Researcher: The target is an archaeal YlbF family regulator: MEMPLSEVIDRFVIVRLKMERIKTEDKKEEYKHYKKVIEDYKKQGFNIKQEWIDKLYETNRKIWDLEHDIRKGKEGLLGLEEVGRRAIQIREINKIRIAIKNEIVEATGSGFKDIKMNHASA

The starting minibinder is: MEKVTLEDVYELAKKAKSPKSKIIVAGLPVFFGNLGQFFFEPEDLENLQRFGRSAKKEILENP

A model of the two together, with the target as the first chain:
């Protein structure tokens, strides 16, 4: 059984962020890979809503921005308490990300047994 | 140097008593669980570990 569509879309938008922000050749190639996986799902008959992609992208972007200074080693400038406050914000935003992924699962069906999926609702 | 794990984070959460220490530890599972690892590049992982060791020291010394 392959990765659920909701997870594929989430990884696609994460790799898109990495390509846009890190801009290395390997991130560009990873982005192309996930874009192709998305297109292959569409060819199989899944109705992938652009709204899902946009919402997941924006939600992941917010998390990316909150993490930025910690990722780049600036936690000493922020202090442990401020990093903790940002982590709490990330936790709350992550609930929104999970809710979007659950919406995708509900709309596309939970019976992913392989890439050849059952009929998905539009 | 000792690696901070998600198990360490959960143990620290049990020990945190003060409002400051509870804030420091409350979000740590986000970083040391699955979510944070998707955003961190390999070269950034030591920064996460340094933060984790600093948080651990602070909470153990000043619960």
């Amino acid at each position: 059984m392959e990765m659920p569509l909701s997870e594929v879309i989430d990884r696609f938008v994460i790799v898109r962020l990495k390509m846009e922000r890190i801009k290395t050749e390997d991130k560009k190639e990873e982005y192309k890979h996930y874009k192709k996986v998305i297109e292959d799902y569409k060819k199989q008959g899944f109705n992938i809503k652009q709204e899902w992609i946009d919402k997941l992208y924006e939600t992941n972007r917010k998390i990316w921005d909150l993490e930025h200074d910690i990722r780049k080693g600036k936690e000493g400038l922020l202090g442990l308490e401020e990093v903790g406050r940002r982590a709490i914000q990330i936790r709350e935003i992550n609930k929104i990300r999970i809710a979007i992924k659950n919406e995708i699962v509900e709309a596309t069906g939970s019976g992913f047994k392989d890439i050849k999926m059952n009929h998905a609702s539009a | 140097m000792e690696k901070v794990t998600l198990e360490d984070v959960y143990e620290l959460a049990k020990k945190a008593k003060s409002p400051k220490s509870k804030i420091i530890v409350a979000g740590l599972p986000v970083f040391f669980g699955n979510l944070g690892q998707f955003f961190f590049e390999p070269e950034d992982l030591e920064n996460l570990q340094r933060f984790g060791r600093s948080a651990k020291k602070e909470i153990l010394e000043n619960p």

Modeller: All structures and outcomes here are model predictions, not experimental results.

Researcher: Binder Val30 rests on target Ile90 and Arg91, while binder Ala55 grazes target Leu80. Does the p.Val30Trp + p.Ala55Lys variant hold on more tightly?

Modeller: Seemingly not; its predicted grip loosens greatly. No reliable pose emerges. Tryptophan may be too bulky here, though lysine could share the blame.

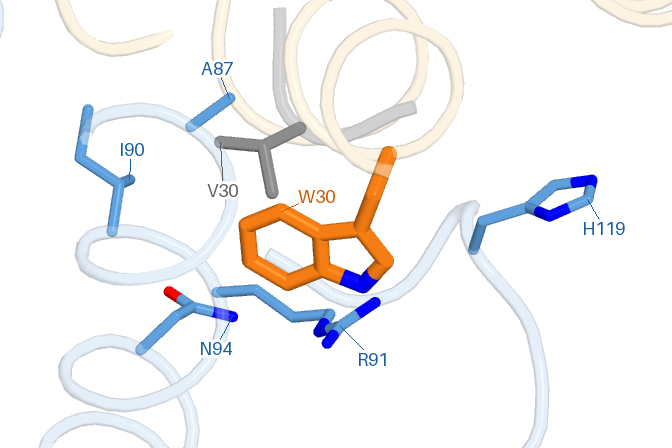
p.Val30Trp near target Ile90 and Arg91, with the old side chain gray, the new one orange and target residues blue. The close-ups each come from a single predicted structure, whose polar contacts are dashed; a bond that most other predictions lack is treated as absent in the text.

Researcher: Binder Phe51 lies against target Glu75, Leu80 and Val83. Might p.Phe51Lys + p.Ala55Leu bind more poorly?

Modeller: Yes, far poorer binding is expected. The pose is again uncertain. Lysine probably suits the greasy Leu80 and Val83 patch badly, although it is not isolated.

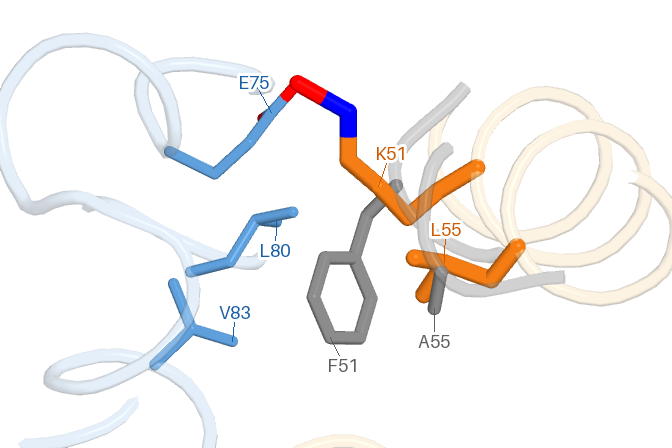
p.Phe51Lys + p.Ala55Leu near target Glu75, Leu80 and Val83.

Researcher: Binder Phe31 touches target Glu67, Ile70, Ala87 and Ile90; binder Arg50 bonds to target Gly73's backbone and pairs with Glu75. With p.Phe31Tyr + p.Arg50Leu, would binding suffer?

Modeller: Yes, predicted binding suffers. Tyr31 hydrogen-bonds to the target backbone at Val83 and Ala87 but leaves Glu67 and Ile90, while Leu50 forfeits both polar links. Either loss could matter.

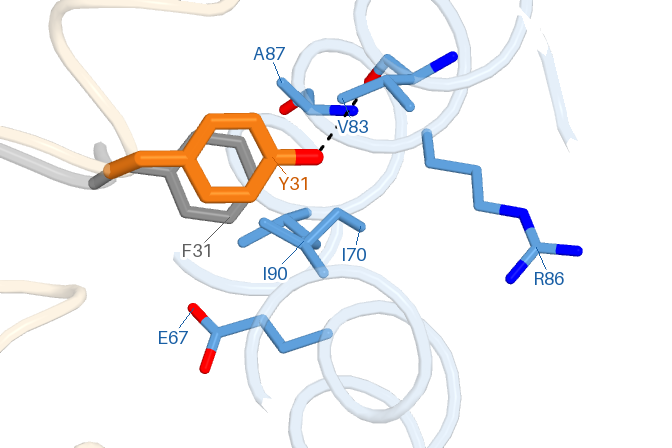
p.Phe31Tyr among target Glu67, Ile70, Val83, Ala87 and Ile90.

Researcher: Binder Phe40 leans on target Arg71. Say whether p.Phe40Leu + p.Arg50Val hurts or helps.

Modeller: It hurts predicted binding. Leu40 still meets Arg71, but Val50 scarcely reaches target Glu75. Losing the flat ring or the salt bridge may be responsible.

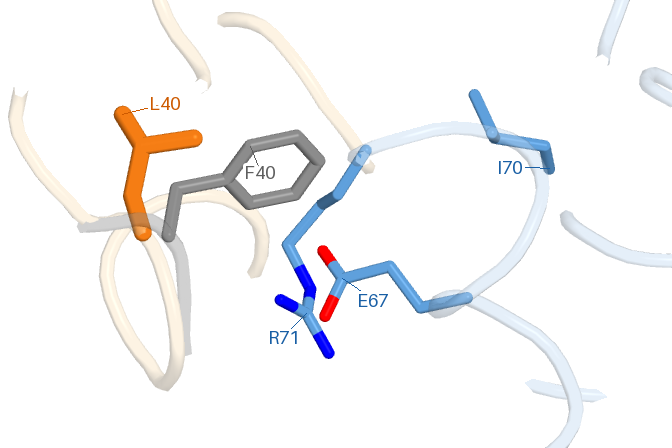
p.Phe40Leu near target Glu67, Ile70 and Arg71.

Researcher: Binder Leu35 touches target Ile63 and Asn94; binder Phe38 touches target Arg11, and its backbone bonds to Lys18. Rate p.Leu35Ile + p.Phe38Gln.

Modeller: Beneficial in the prediction, so this becomes the template. Ile35 keeps Asn94, while Gln38 keeps the backbone bond and adds a hydrogen bond to target Arg97. An amide may suit these charged surroundings, but credit cannot be divided.

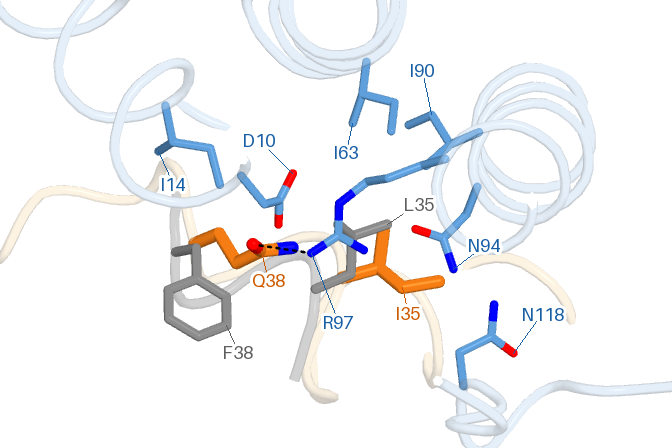
p.Leu35Ile + p.Phe38Gln near target Ile63, Asn94 and Arg97.

Researcher: Binder Gly27 skims target Gly84 and Ala87, and binder Phe40 now covers target Glu67 and Arg71. Does p.Gly27Val + p.Phe40Gln grip more tightly?

Modeller: Seemingly not; the modelled grip loosens. Val27 reaches target Val83 and Ala87, but binder Ile23 and Ala26 lose contacts, suggesting that valine pushes their helix away. Gln40 also retains little of the ring's packing.

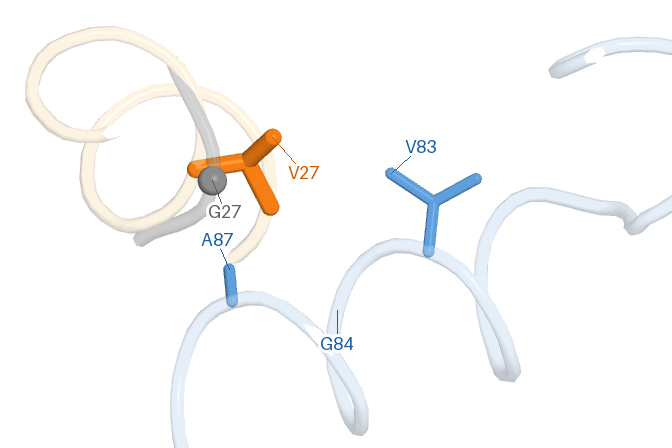
p.Gly27Val near target Val83, Gly84 and Ala87.

Researcher: Binder Gln38 bonds to target Lys18 and Arg97. Might p.Gln38Phe + p.Phe40Asp bind more poorly?

Modeller: Yes, poorer binding is expected. Asp40 pairs with Lys18 and the pose shifts. Phe38 makes broad contact, including target Ile14 and Trp64, but binder Phe31 and Phe39 lose some packing. The new contacts apparently fail to compensate.

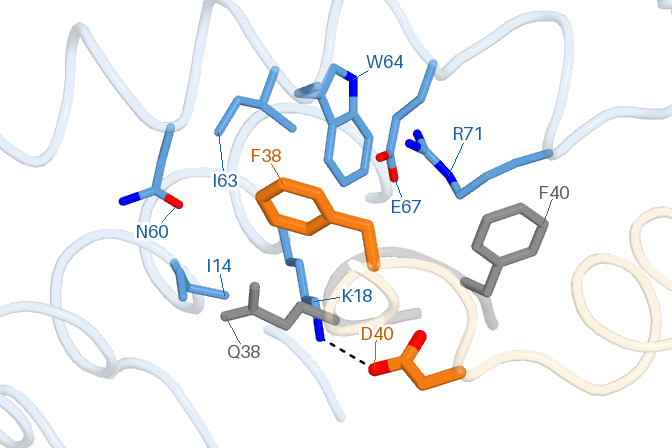
p.Gln38Phe + p.Phe40Asp near target Ile14, Lys18, Trp64 and Arg71.

Researcher: Binder Ala13 has no lasting target contact, and binder Pro29 touches target Ala120. With p.Ala13Ser + p.Pro29Glu, would binding suffer?

Modeller: No, predicted binding improves, and both mutations join the template. Glu29 forms a salt bridge with target Arg91, and binder Val30 regains contact with that arginine. Charge pairing is the plausible reason, though Ser13, still off the interface, could contribute.

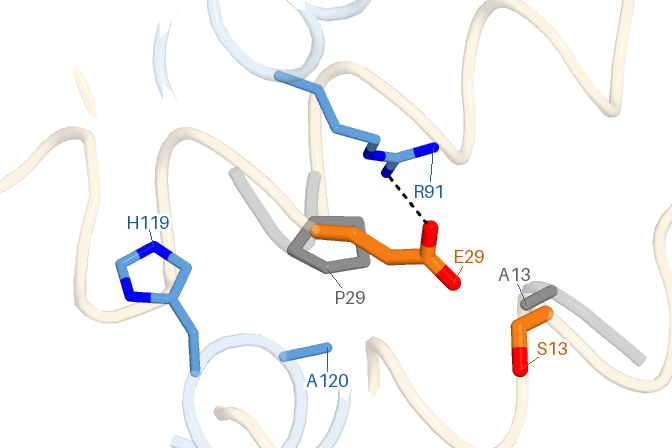
p.Ala13Ser + p.Pro29Glu, with target Arg91, His119 and Ala120.

Researcher: Binder Ala26 sits on target Ile88, and binder Gln38's backbone holds target Lys18. Does p.Ala26Trp + p.Gln38Tyr hurt or help?

Modeller: It hurts, by prediction. Trp26 adds target Arg91, and Tyr38 adds target Arg11 and Ile14, but binder Val30 loses Arg91. Tryptophan may displace it, or position 38 may again disfavor a ring.

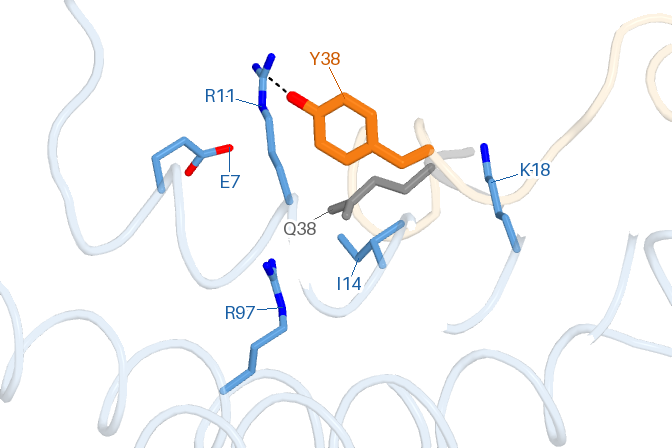
p.Gln38Tyr near target Arg11, Ile14 and Lys18.

Researcher: Binder Phe31 spans target Glu67, Ile70, Val83, Ala87 and Ile90; binder Ile35 touches target Asn94. Rate p.Phe31Leu + p.Ile35Met.

Modeller: Neutral, most likely, for predicted binding, so the template stays. Leu31 keeps only Glu67 and Ile70, while Met35 reaches target Arg91 as well as Asn94. Methionine's reach may offset leucine's smaller footprint.

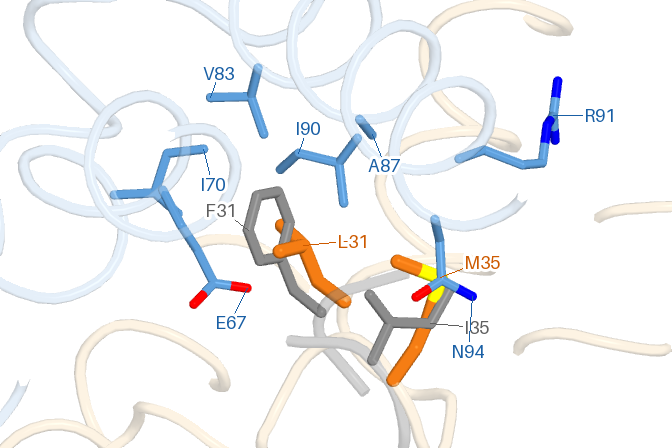
p.Phe31Leu + p.Ile35Met near target Glu67, Ile70, Arg91 and Asn94.

Researcher: Binder Phe39 nestles among target Ile14, Asn60, Ile63, Trp64, Glu67 and Arg71, and binder Phe51 still covers target Glu75, Leu80 and Val83. Does p.Phe39Tyr + p.Phe51Asp hold more tightly?

Modeller: Seemingly not; the computed grip loosens. Tyr39 keeps most contacts and hydrogen-bonds to Asn60. Asp51 abandons Leu80 and Val83 and puts negative charge beside Glu75, which is probably costly.

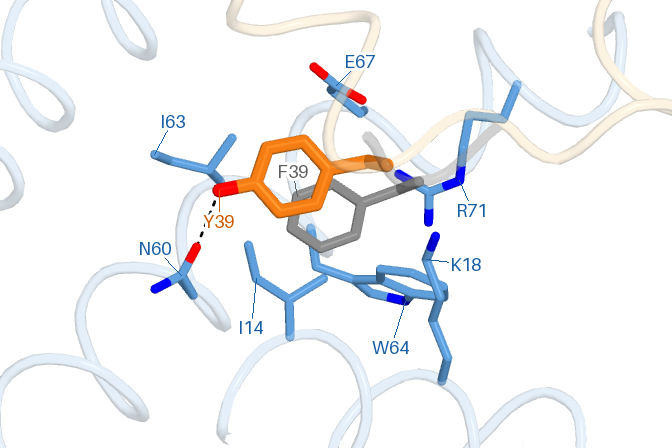
p.Phe39Tyr among target Ile14, Asn60, Ile63 and Trp64.

Researcher: Binder Ala55 only brushes target Leu80. Might p.Phe39Tyr + p.Ala55Val bind more poorly?

Modeller: No; predicted binding is similar, and the template stands. Tyr39 again bonds to target Asn60, and Val55 settles against Leu80. Tyrosine seems tolerated, which points to Asp51 as the previous variant's problem.

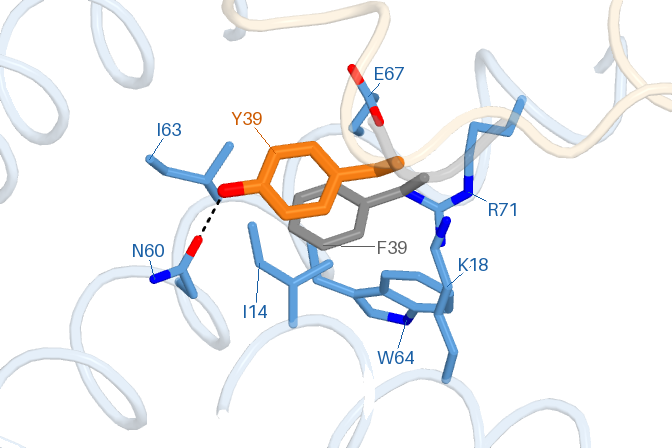
p.Phe39Tyr near target Asn60, Trp64, Glu67 and Arg71.

Researcher: Binder Ile35 and Phe40 contact target Asn94 and Arg71, respectively. With p.Ile35Gly + p.Phe40Asn, would binding suffer?

Modeller: Yes, predicted binding suffers badly. Gly35 hardly meets target Ile90 or Asn94, and Asn40 merely grazes target Lys18. Two packing side chains are gone, and glycine may also destabilize its helix.

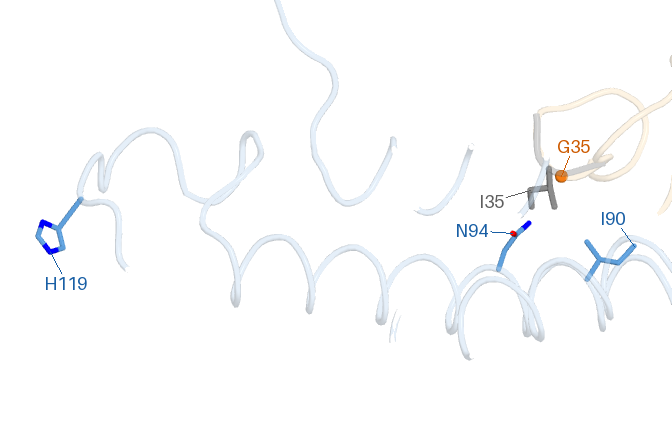
p.Ile35Gly near target Ile90 and Asn94.

Researcher: Binder Asn34 and Glu61 make no persistent target contact. Say whether p.Asn34Pro + p.Glu61Lys hurts or helps.

Modeller: It helps predicted binding and becomes the template. Neither new residue engages the target steadily, so contacts do not explain the gain. Proline might stiffen the start of the binder's third helix.

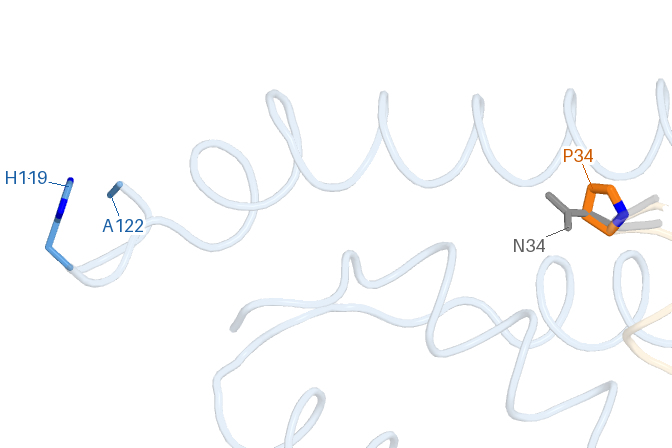
p.Asn34Pro, with target His119 and Ala122.

Researcher: Binder Phe40 covers target Glu67 and Arg71; binder Asp44 touches that arginine and pairs with target Lys72. Rate p.Phe40Tyr + p.Asp44Tyr.

Modeller: Most likely harmful to predicted binding. Tyr40 loses its packing and only skims target Lys18, while Tyr44 keeps Arg71 without the salt bridge. Both losses plausibly contribute.

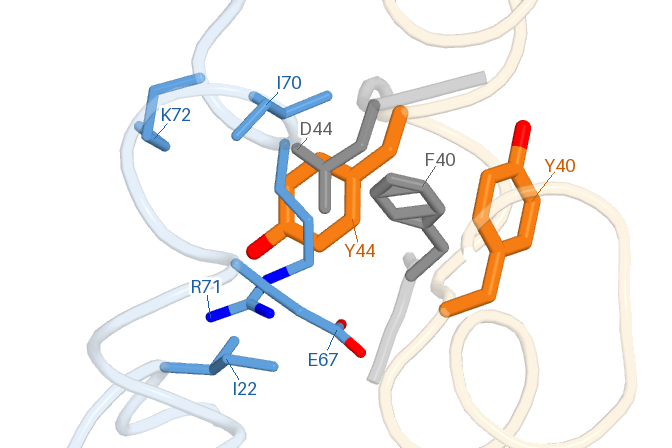
p.Phe40Tyr + p.Asp44Tyr near target Glu67, Arg71 and Lys72.

Researcher: Binder Ile35 now contacts target Ile63 and Asn94, while binder Arg50 only brushes target Glu75. Does p.Ile35Thr + p.Arg50Ala hold more tightly?

Modeller: Seemingly not; its predicted grip loosens. Thr35 leaves Ile63 and scarcely touches target Asn94 or Arg97, while Ala50 remains marginal. Threonine is probably too small and polar, though removing arginine may also matter.

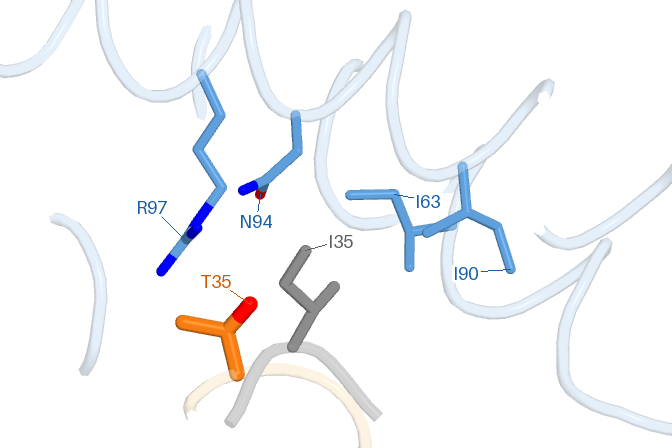
p.Ile35Thr near target Ile63, Asn94 and Arg97.

Researcher: Which design is best overall?

Modeller: The template carrying p.Ala13Ser + p.Pro29Glu + p.Asn34Pro + p.Leu35Ile + p.Phe38Gln + p.Glu61Lys. It has a confidently modelled interface and is predicted to bind far better than the start: MEKVTLEDVYELSKKAKSPKSKIIVAGLEVFFGPIGQQFFEPEDLENLQRFGRSAKKEILKNP

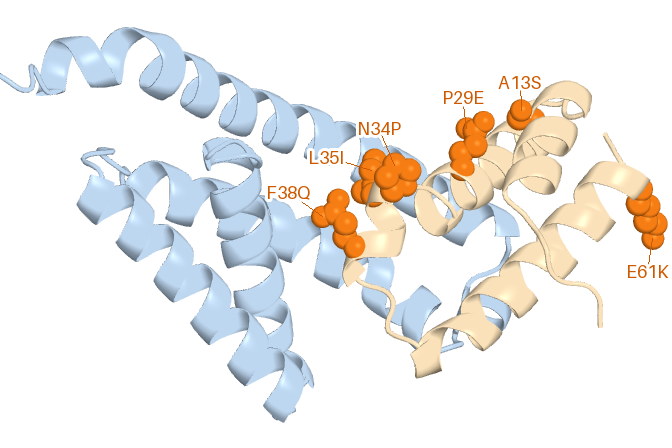
The final complex, with the target pale blue, the binder pale orange and changed side chains as orange spheres.

Researcher: What does this target want from a binder?

Modeller: The predictions favor a hydrophobic core with matched charges around it. Binder position 39 takes phenylalanine or tyrosine against target Ile14, Ile63 and Trp64. Binder Phe31 covers target Ile70 through Ile90, though leucine is tolerated alongside Met35. Position 35 favors a sizeable nonpolar side chain near target Asn94. Binder Phe40 on target Arg71 and binder Phe51 on target Leu80 and Val83 are best retained.

Around them, the predictions favor binder Glu29 with target Arg91, binder Gln38 near target Arg97, binder Glu41 with target Lys18 and Lys27, and binder Asp44 with target Lys72. Binder Pro34 and Lys61 help as a pair without steady contact.

They disfavor added bulk at binder positions 26, 27 and 30, rings at 38, glycine or threonine at 35, charge at 51, and replacing Arg50. Every mutation comes paired with another, so these individual preferences remain inferences.